Reading an antibody interface, one swap at a time

A threonine in an exposed loop of the target makes a good landmark for this site, because three heavy-chain residues of the starting antibody meet it. The target is a DUF4242 domain-containing protein from Candidatus Curtissbacteria. The binder is an antibody Fv, with heavy chain HC and light chain LC. Structures and outcomes here are all computed, not measured, so read every effect on binding as a prediction.

Target sequence: MPFFIGVHKFPQALSDEEIEGKWAKYKQSCATLGIKPVKLHYNGAKASAFCETEASSEEEVTKAHEAAGLTVDEVIETKAAAKI
Starting design: VH: QVQLVQSGAEVKKPGSSVKVSCKASGGSSNINGLSWVRQAPGQGLEWMGGIFDNRRRLNYAQKFQGRVTITADESTSTAYMELSSLRSEDTAVYYCARIWGGFSITHFDVWGKGTTVTVSS VL: QSVLTQPPSVSAAPGQKVTISCSGSSSNVGFHDVSWYQQLPGTAPKLLIYDDSNRASGIPDRFSGSKSGTSATLGITGLQTGDEADYYCGTVDTSGGVEIVFGGGTKLTVL

Structure prediction before any mutation:
């Protein structure tokens, strides 16, 4: 399955608890839609979050955000390179 | 600090359409999303639809599907709501409200002052 | 009627406490974050509480929010005559498509 990065830019800094709570809701939406939430990278002080999802399409990732009551600024299909 | 400035009051006949504008001004942030909420006299708040984020995804309440059209013009920072086939029960105050983007779609942190639409023969 | 159920009215004396309930279901209050709004007579709604329990900027700590199961609660302590307003809960409902829903509103009278 392809990997997708959901890009989130907030208008203000957010706490870790706020961001992590939204991630928990997103994970539940992904489970319901049958797609895999892989990881969340975030910096609340810099008002940024980046979620990684394995899914068949960008639309599935968008629908999972919507079903969790969340917005997402961009959804980008990506590849990952690992350091050996 | 962002302000939402709405167009002026309107008096309409049944069967016609109305188009209400909502312009964001002040502050440095873009509107990441915007919803339209109406309130009939003596009644509660009713969500009509919205643009949920920068990706311009439109969502409409099922009750208004087919009668409401929501658009935005990024160059003027203005959103529009058009309601067609007006009836007397569409008499209400129509609000635009900003959604705090990137997270919750119900976080309406800034509201316009409202636009009164009166539908009468 | 409203998807979310609120009492039509509540009242209490200045200085007292009041709570306002918002009852929903697993497809809304039970899953999605709840917001609370104050609407003073003749004005637009104003955000009080977001994400169930977080106070919006500039909102005094005598306003509080909580949630248990499918029911959310707004608490107001130290009541003032200026708190006389309509109060609405709002959240997402996903029983069908994605919609934003409000409670029917609660009129608070400060006697």
């Amino acid at each position: 399955m392809p990997f997708f990065i959901g890009v989130h830019k907030f208008p203000q800094a957010l706490s870790d608890e706020e961001i992590e709570g939204k991630w928990a809701k997103y994970k539940q939406s992904c489970a319901t839609l049958g797609i895999k939430p892989v990881k969340l990278h975030y910096n609340g002080a810099k008002a940024s979050a980046f979620c990684e999802t394995e899914a068949s399409s960008e639309e599935e990732v968008t629908k999972a955000h919507e079903a969790a009551g969340l917005t997402v600024d961009e959804v980008i299909e990506t590849k990952a390179a690992a350091k050996i | 600090q962002v302000q939402l400035v709405q167009s002026g009051a309107e008096v309409k006949k049944p069967g016609s359409s109305v188009k209400v504008s909502c312009k964001a001004s002040g502050g440095s942030s873009n509107i990441n999303g915007l919803s339209w909420v109406r309130q009939a006299p003596g009644q509660g708040l009713e969500w009509m639809g919205g643009i949920f984020d920068n990706r311009r995804r439109l969502n409409y309440a099922q009750k208004f599907q087919g009668r409401v059209t929501i658009t935005a013009d990024e160059s003027t920072s203005t959103a529009y709501m058009e309601l067609s086939s007006l009836r007397s029960e569409d008499t209400a105050v129509y609000y635009c409200a900003r959604i705090w983007g990137g997270f919750s779609i119900t976080h309406f942190d800034v509201w316009g002052k409202g636009t009164t639409v009166t539908v009468s023969s | 009627q409203s998807v979310l159920t609120q009492p039509p009215s509540v009242s209490a004396a200045p200085g007292q406490k009041v709570t306002i309930s918002c009852s929903g279901s697993s497809s809304n209050v039970g899953f999605h974050d709840v917001s609370w709004y104050q609407q003073l007579p003749g004005t637009a709604p104003k955000l009080l509480i977001y994400d169930d329990s977080n106070r919006a900027s500039g909102i005094p700590d005598r306003f509080s929010g909580s949630k248990s199961g499918t029911s959310a609660t707004l608490g107001i302590t130290g009541l003032q005559t200026g708190d006389e307003a309509d109060y609405y809960c709002g959240t997402v409902d996903t029983s069908g498509g994605v919609e934003i829903v409000f409670g029917g509103g609660t009129k608070l009278t400060v006697l």

Numbering runs sequentially along each chain shown, so it won't match antibody schemes. The threonine is Thr71. Around it lie nonpolar Pro11 and Leu14, acidic Glu18, Glu58 and Glu66, and basic Lys22 and Lys25. Each step is judged against the template, the best design so far.

Step 1. The swaps are D53H in HC CDR-H2 and N54K in LC CDR-L2. HC Asp53 rests against target Thr71, and LC Asn54 hydrogen-bonds to target Glu18. Together the swaps are computed to be favorable, and both enter the template. HC His53 now contacts Thr62, Glu66, Thr71 and Val72, with hydrogen bonds to Glu66 and to the backbone of Val72. LC Lys54 lies against Glu18, where its positive charge probably suits the acid. HC Arg55 loses its hydrogen bond to Thr62.

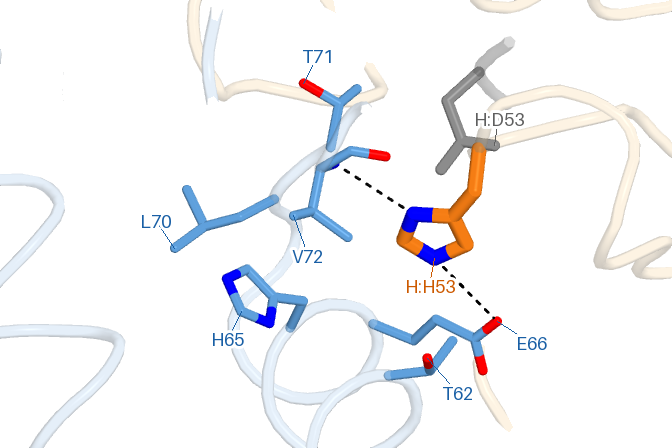
HC D53H with target Thr62, His65, Glu66, Leu70, Thr71 and Val72; old side chain gray, new one orange, target residues blue. In every panel, a dashed line is a polar contact in that particular model; the description keeps to bonds found in a majority of the models.

Step 2. Three swaps come together: HC G101L in CDR-H3, LC H32F in CDR-L1 and LC D51E in CDR-L2. HC Gly101 has only slight contact with the target, LC His32 covers Ala68, and LC Asp51 forms a salt bridge with Lys22 while sitting near like-charged Glu18. The set is predicted to be severely damaging, so the template stands. The model can't place the new side chains reliably, and the contacts offer no explanation.

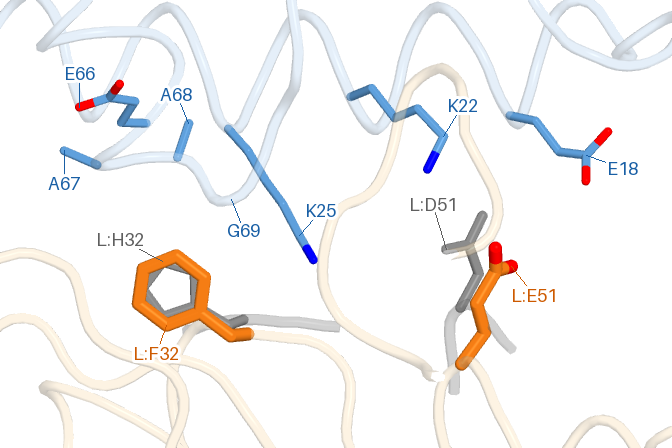
LC H32F and D51E with target Glu18, Lys22, Lys25, Glu66, Ala67, Ala68 and Gly69.

Step 3. HC N59D (CDR-H2) is paired with HC G102L (CDR-H3). Asn59 hydrogen-bonds to target Glu66, while Gly102 lightly meets Phe10, Pro11, Leu14 and Lys22. The modelled interface deteriorates greatly, and neither swap is kept. Asp59 puts a second negative charge beside Glu66, a likely source of repulsion. Leu102 gains no firm contact, and HC Phe103 loses its backbone pairing with Thr71.

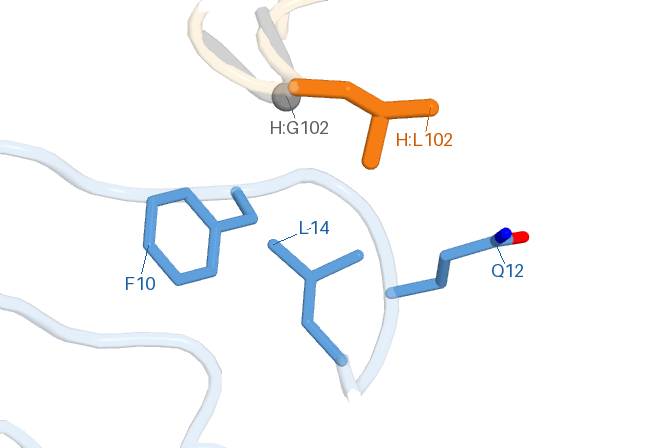
HC G102L with target Phe10, Gln12 and Leu14.

Step 4. Next come HC I99R (CDR-H3) and LC D33F (CDR-L1). Ile99 has slight contact with target Thr71; Asp33 makes salt bridges with Lys22 and Lys25. The pair is predicted to be tolerated, with no real change, and the template stays as it was. Arg99 now lies against Thr71, and Phe33 covers both lysines, perhaps making up in surface contact for the lost charge. HC Trp100 gives up Gln12 and Leu14.

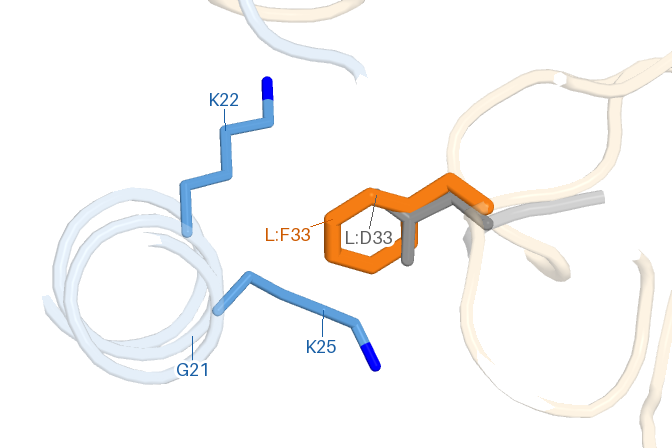
LC D33F with target Gly21, Lys22 and Lys25.

Step 5. Two phenylalanines become leucine: HC F103L (CDR-H3) and LC F31L (CDR-L1). HC Phe103 contacts target His8, Phe10, Ile19, Lys22 and Leu70, and pairs backbone to backbone with Thr71. LC Phe31 covers Lys25 and Gln28. The double swap ranks worse and is dropped. Leu103 keeps the Thr71 pairing but its packing shrinks to Pro11, and Leu31 has only slight contact with Lys25. The smaller, non-aromatic side chains probably cover less of the target.

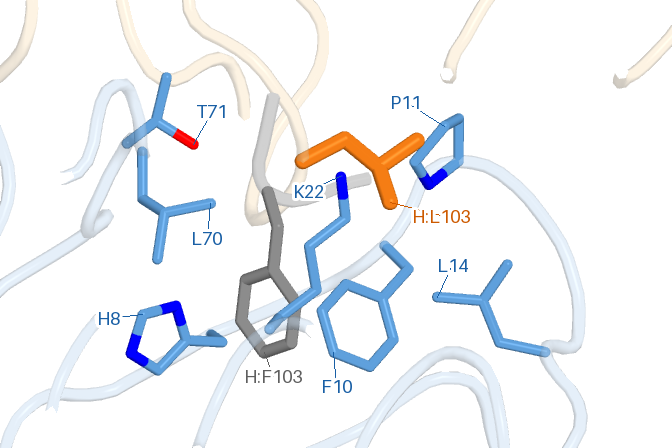
HC F103L with target His8, Phe10, Pro11, Leu14, Lys22, Leu70 and Thr71.

Step 6. LC F31L returns, this time with HC S104R in CDR-H3. Ser104 lightly meets target Lys22, Gly69 and Thr71, and LC Phe31 again covers Lys25 and Gln28. This combination is computed to be strongly unfavorable, leaving the template unchanged. Neither new side chain has a dependable position in the model, so the cause stays open.

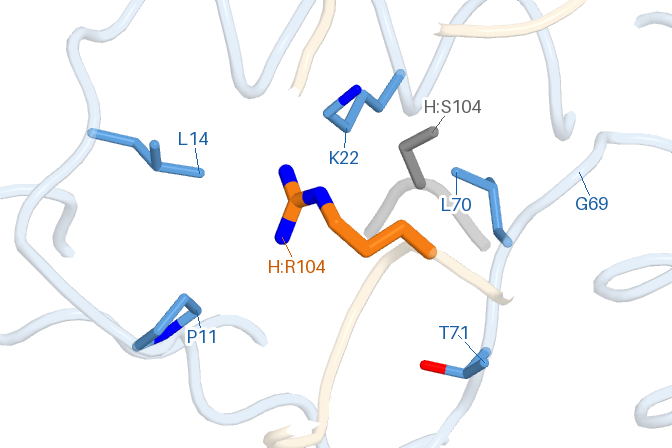
HC S104R with target Pro11, Leu14, Lys22, Gly69, Leu70 and Thr71.

Step 7. HC F103I is tried with LC V98Y (CDR-L3). HC Phe103 has the broad contacts described in step 5, and LC Val98 sits against target Glu66. The result ranks far worse, and both swaps are set aside. Ile103 holds on to Phe10, Lys22 and the Thr71 backbone pairing but loses the rest, which may reflect its smaller size. Tyr98 still meets Glu66, so its share in the loss is unclear.

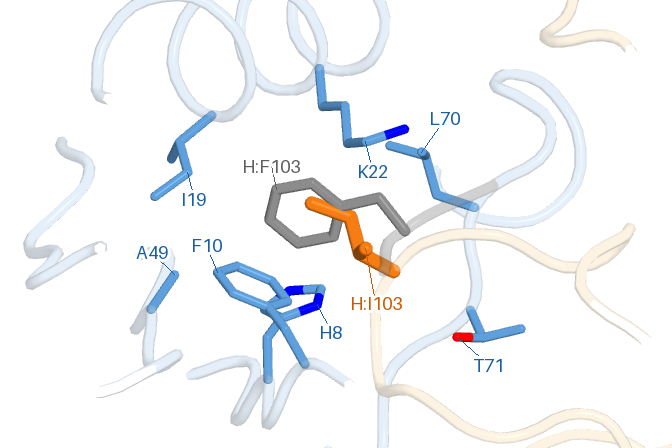
HC F103I with target His8, Phe10, Ile19, Lys22, Ala49, Leu70 and Thr71.

Step 8. HC N32Y (CDR-H1) joins HC W100L (CDR-H3). Asn32 has slight contact with target Asp73, whereas Trp100 covers Pro11, Gln12 and Leu14. Here the modelled interface improves, and the template now carries both swaps. Tyr32 lies against Thr71. Leu100 keeps only Pro11, a nonpolar match, while HC Phe103 picks up Pro11 and Gln12. There is a cost: HC His53 loses its packing against Glu66, Thr71 and Val72.

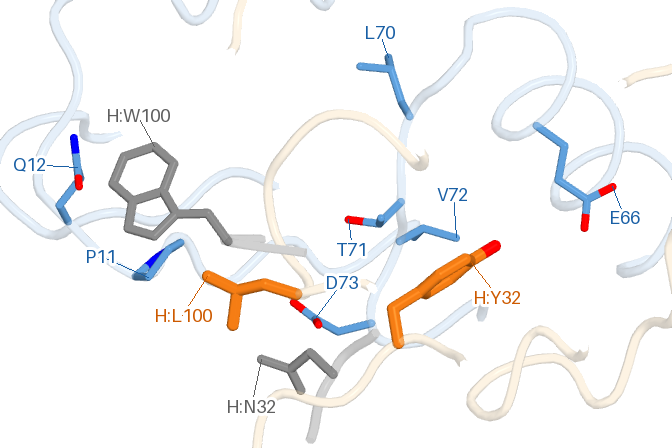
HC W100L and N32Y with target Pro11, Gln12, Glu66, Leu70, Thr71, Val72 and Asp73.

Step 9. HC G101P is combined with LC H32F. Gly101 lightly meets target Pro11 and Thr71, and LC His32 covers Ala68. The pair is predicted to be highly damaging, and the template is retained. Once more the new side chains can't be placed with confidence, so no contact accounts for the drop.

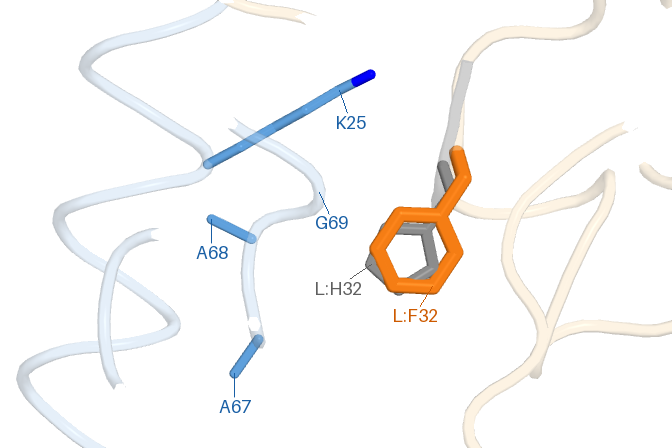
LC H32F with target Lys25, Ala67, Ala68 and Gly69.

Step 10. The swaps are HC L100D and LC F31W. Leu100 rests on target Pro11; Phe31 covers Lys25 and Gln28. This version ranks far worse and goes no further. Trp31 keeps both contacts and adds a backbone hydrogen bond to Lys25, but Asp100 has only slight contact with Pro11. A charged side chain is probably a poor partner for that nonpolar residue.

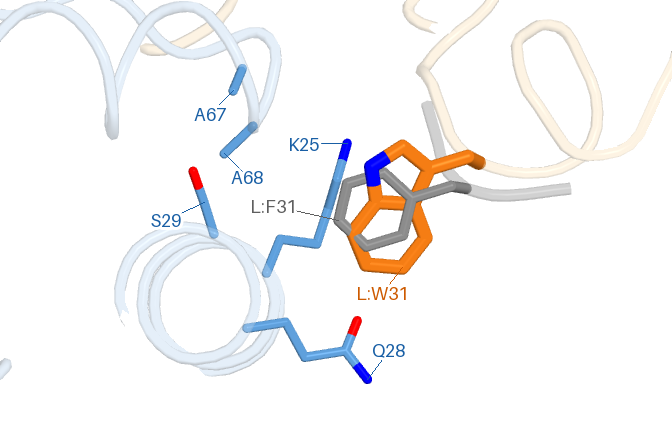
LC F31W with target Lys25, Gln28, Ser29, Ala67 and Ala68.

Step 11. Three swaps are made: HC R55W (CDR-H2), HC F103M and LC T94I (CDR-L3). Arg55 has no lasting target contact in this template, Phe103 covers target Pro11 and Gln12 and pairs with the Thr71 backbone, and Thr94 sits against Ala67. The set is computed to be neutral, so the template doesn't change. Met103 keeps Pro11 and the backbone pairing, and Ile94 keeps Ala67. Nonpolar side chains seem acceptable at both places, while Trp55 still finds no steady partner.

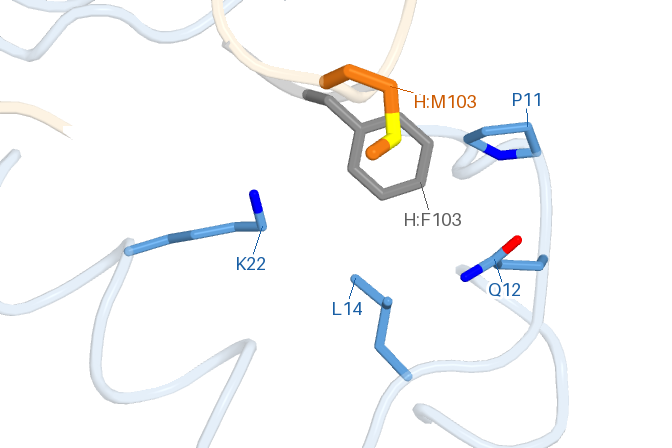
HC F103M with target Pro11, Gln12, Leu14 and Lys22.

Step 12. LC D33N accompanies LC T94I. Asp33 forms a salt bridge with target Lys25, and Thr94 sits against Ala67. The modelled interface deteriorates sharply, and the swaps are discarded. Asn33 offers Lys25 a hydrogen bond in place of the salt bridge. Lost charge can't be the whole story, since D33F was tolerated in step 4; perhaps asparagine supplies neither the charge nor the aromatic surface. LC Asp51 also loses its salt bridge with Lys22.

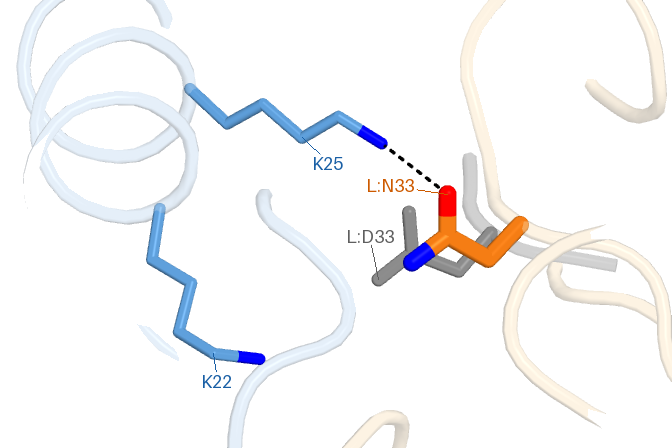
LC D33N with target Lys22 and Lys25.

Step 13. Three heavy-chain swaps arrive together: R56G in CDR-H2, and G101P and F103L in CDR-H3. Arg56 has no steady target contact, Gly101 lightly meets Pro11 and Thr71, and Phe103 covers Pro11 and Gln12 while pairing with the Thr71 backbone. The trio is predicted to be advantageous and becomes part of the template. Leu103 now meets Pro11 and Leu14, a plausible nonpolar match, and keeps the pairing. HC His53 regains Glu66, Thr71 and Val72. G101P and F103L each lost in earlier company, so their effects appear to depend on context.

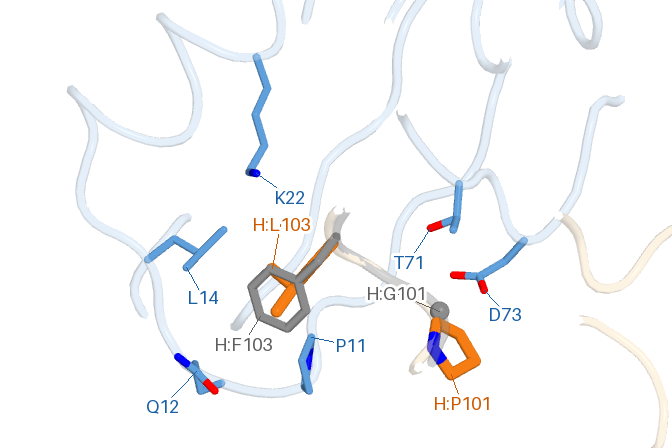
HC F103L and G101P with target Pro11, Gln12, Leu14, Lys22, Thr71 and Asp73.

Step 14. HC I31L (CDR-H1), F52Y (CDR-H2) and L100H (CDR-H3) are tested. Ile31 has no steady target contact, Phe52 lies against target Glu66, and Leu100 rests on Pro11. The triple swap is computed to be very unfavorable; the template holds. Tyr52 and His100 keep their predecessors' contacts, though HC His53 loses its hydrogen bond to the Val72 backbone. These small shifts don't explain so large a drop.

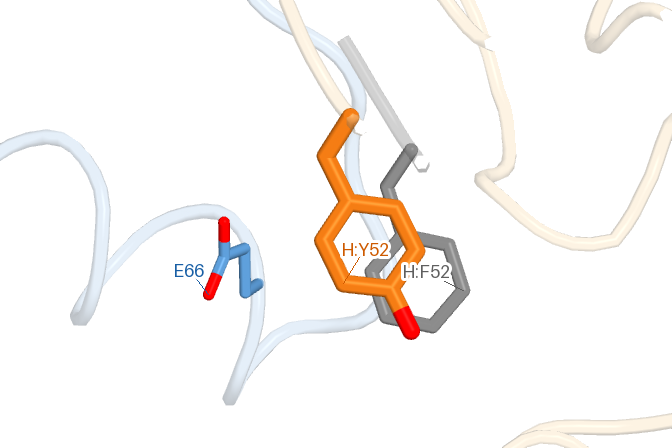
HC F52Y with target Glu66.

Step 15. HC F52Y comes back, now with HC L103M. Phe52 lies against target Glu66; Leu103 covers Pro11 and Leu14 and pairs with the Thr71 backbone. The pair ranks worse and isn't adopted. Tyr52 keeps Glu66, but Met103 retains only Pro11, losing Leu14 and the backbone pairing. That thinner contact may contribute, although LC Tyr50 also loses its hydrogen bond to Gln12.

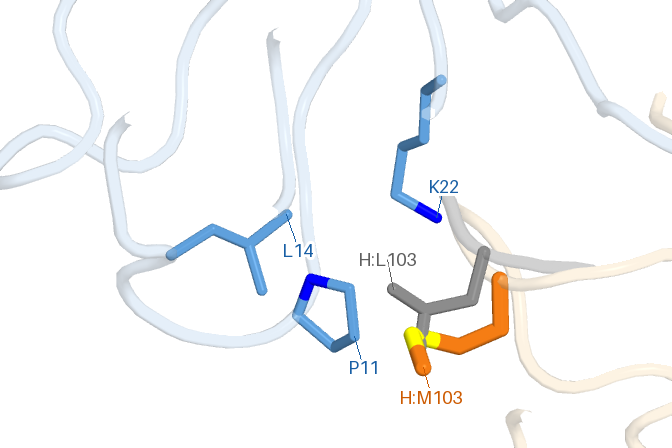
HC L103M with target Pro11, Leu14 and Lys22.

Step 16. Neighboring HC residues change: L100I and P101T. Leu100 rests on target Pro11, and Pro101 has slight contact with Lys9, Pro11, Thr71 and Asp73. Together they are predicted to be damaging, and the template remains. Ile100 has only slight contact with Pro11, and Thr101 meets just Pro11 and Thr71, also lightly. Weaker nonpolar contact with Pro11 is the likeliest reason, even though LC Asp33 gains a salt bridge with Lys22.

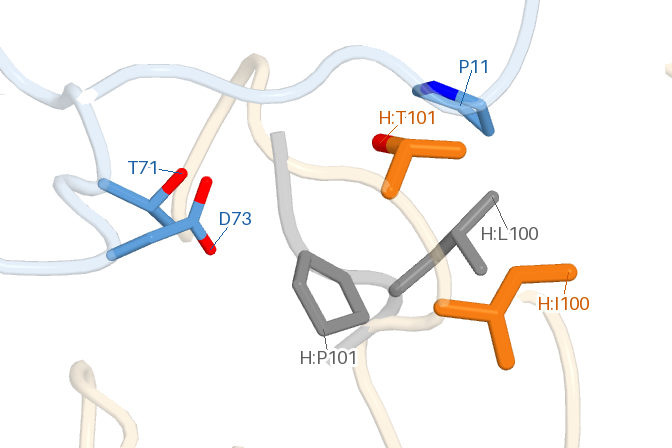
HC P101T and L100I with target Pro11, Thr71 and Asp73.

Step 17. The swaps are HC F52E and HC L103F. Phe52 lies against target Glu66; Leu103 covers Pro11 and Leu14 and pairs with the Thr71 backbone. The modelled interface becomes far worse, and the template is kept. Phe103 covers Pro11 and Gln12 with its pairing intact, but Glu52 sets a negative charge close to Glu66, where repulsion is likely. HC His53 loses its contact with Glu66 as well.

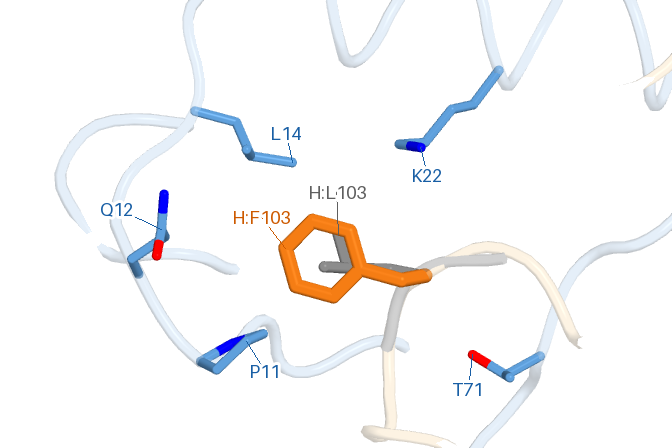
HC L103F with target Pro11, Gln12, Leu14, Lys22 and Thr71.

The overall best is the template from step 13, predicted to be far better than the start. It carries HC N32Y, D53H, R56G, W100L, G101P and F103L, with LC N54K.

Final design: VH: QVQLVQSGAEVKKPGSSVKVSCKASGGSSNIYGLSWVRQAPGQGLEWMGGIFHNRGRLNYAQKFQGRVTITADESTSTAYMELSSLRSEDTAVYYCARILPGLSITHFDVWGKGTTVTVSS VL: QSVLTQPPSVSAAPGQKVTISCSGSSSNVGFHDVSWYQQLPGTAPKLLIYDDSKRASGIPDRFSGSKSGTSATLGITGLQTGDEADYYCGTVDTSGGVEIVFGGGTKLTVL

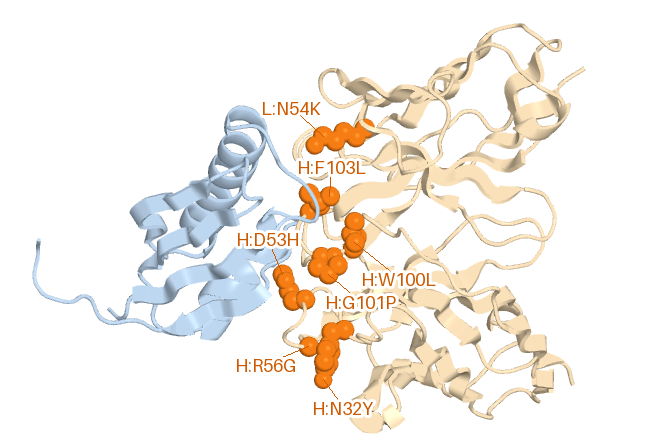
The whole final complex, target pale blue and binder pale orange, with side chains that differ from the start as orange spheres.

What does this target want from a binder? The predictions favor nonpolar side chains at HC 100 and 103, facing Pro11 and Leu14. Leucine serves at both in the final design, while aspartate at 100 came with a large loss. Position 103 depends on its surroundings, and its backbone pairing with Thr71 is worth preserving. Near Glu66, they favor His53 and Phe52 on HC and disfavor added acids: N59D and F52E both appeared in far worse designs. HC Arg57 suits the same area, with modelled salt bridges to Glu59 and Glu66.

On LC, charges complement the target: Asp33 faces Lys25, Asp51 faces Lys22 and Lys54 faces Glu18. Phe31 covers Lys25 and Gln28, and both designs with leucine there lost. His32 is best left alone, since H32F appeared only in far worse sets. Most swaps were tested in company, so these lessons are leanings that single swaps would need to confirm.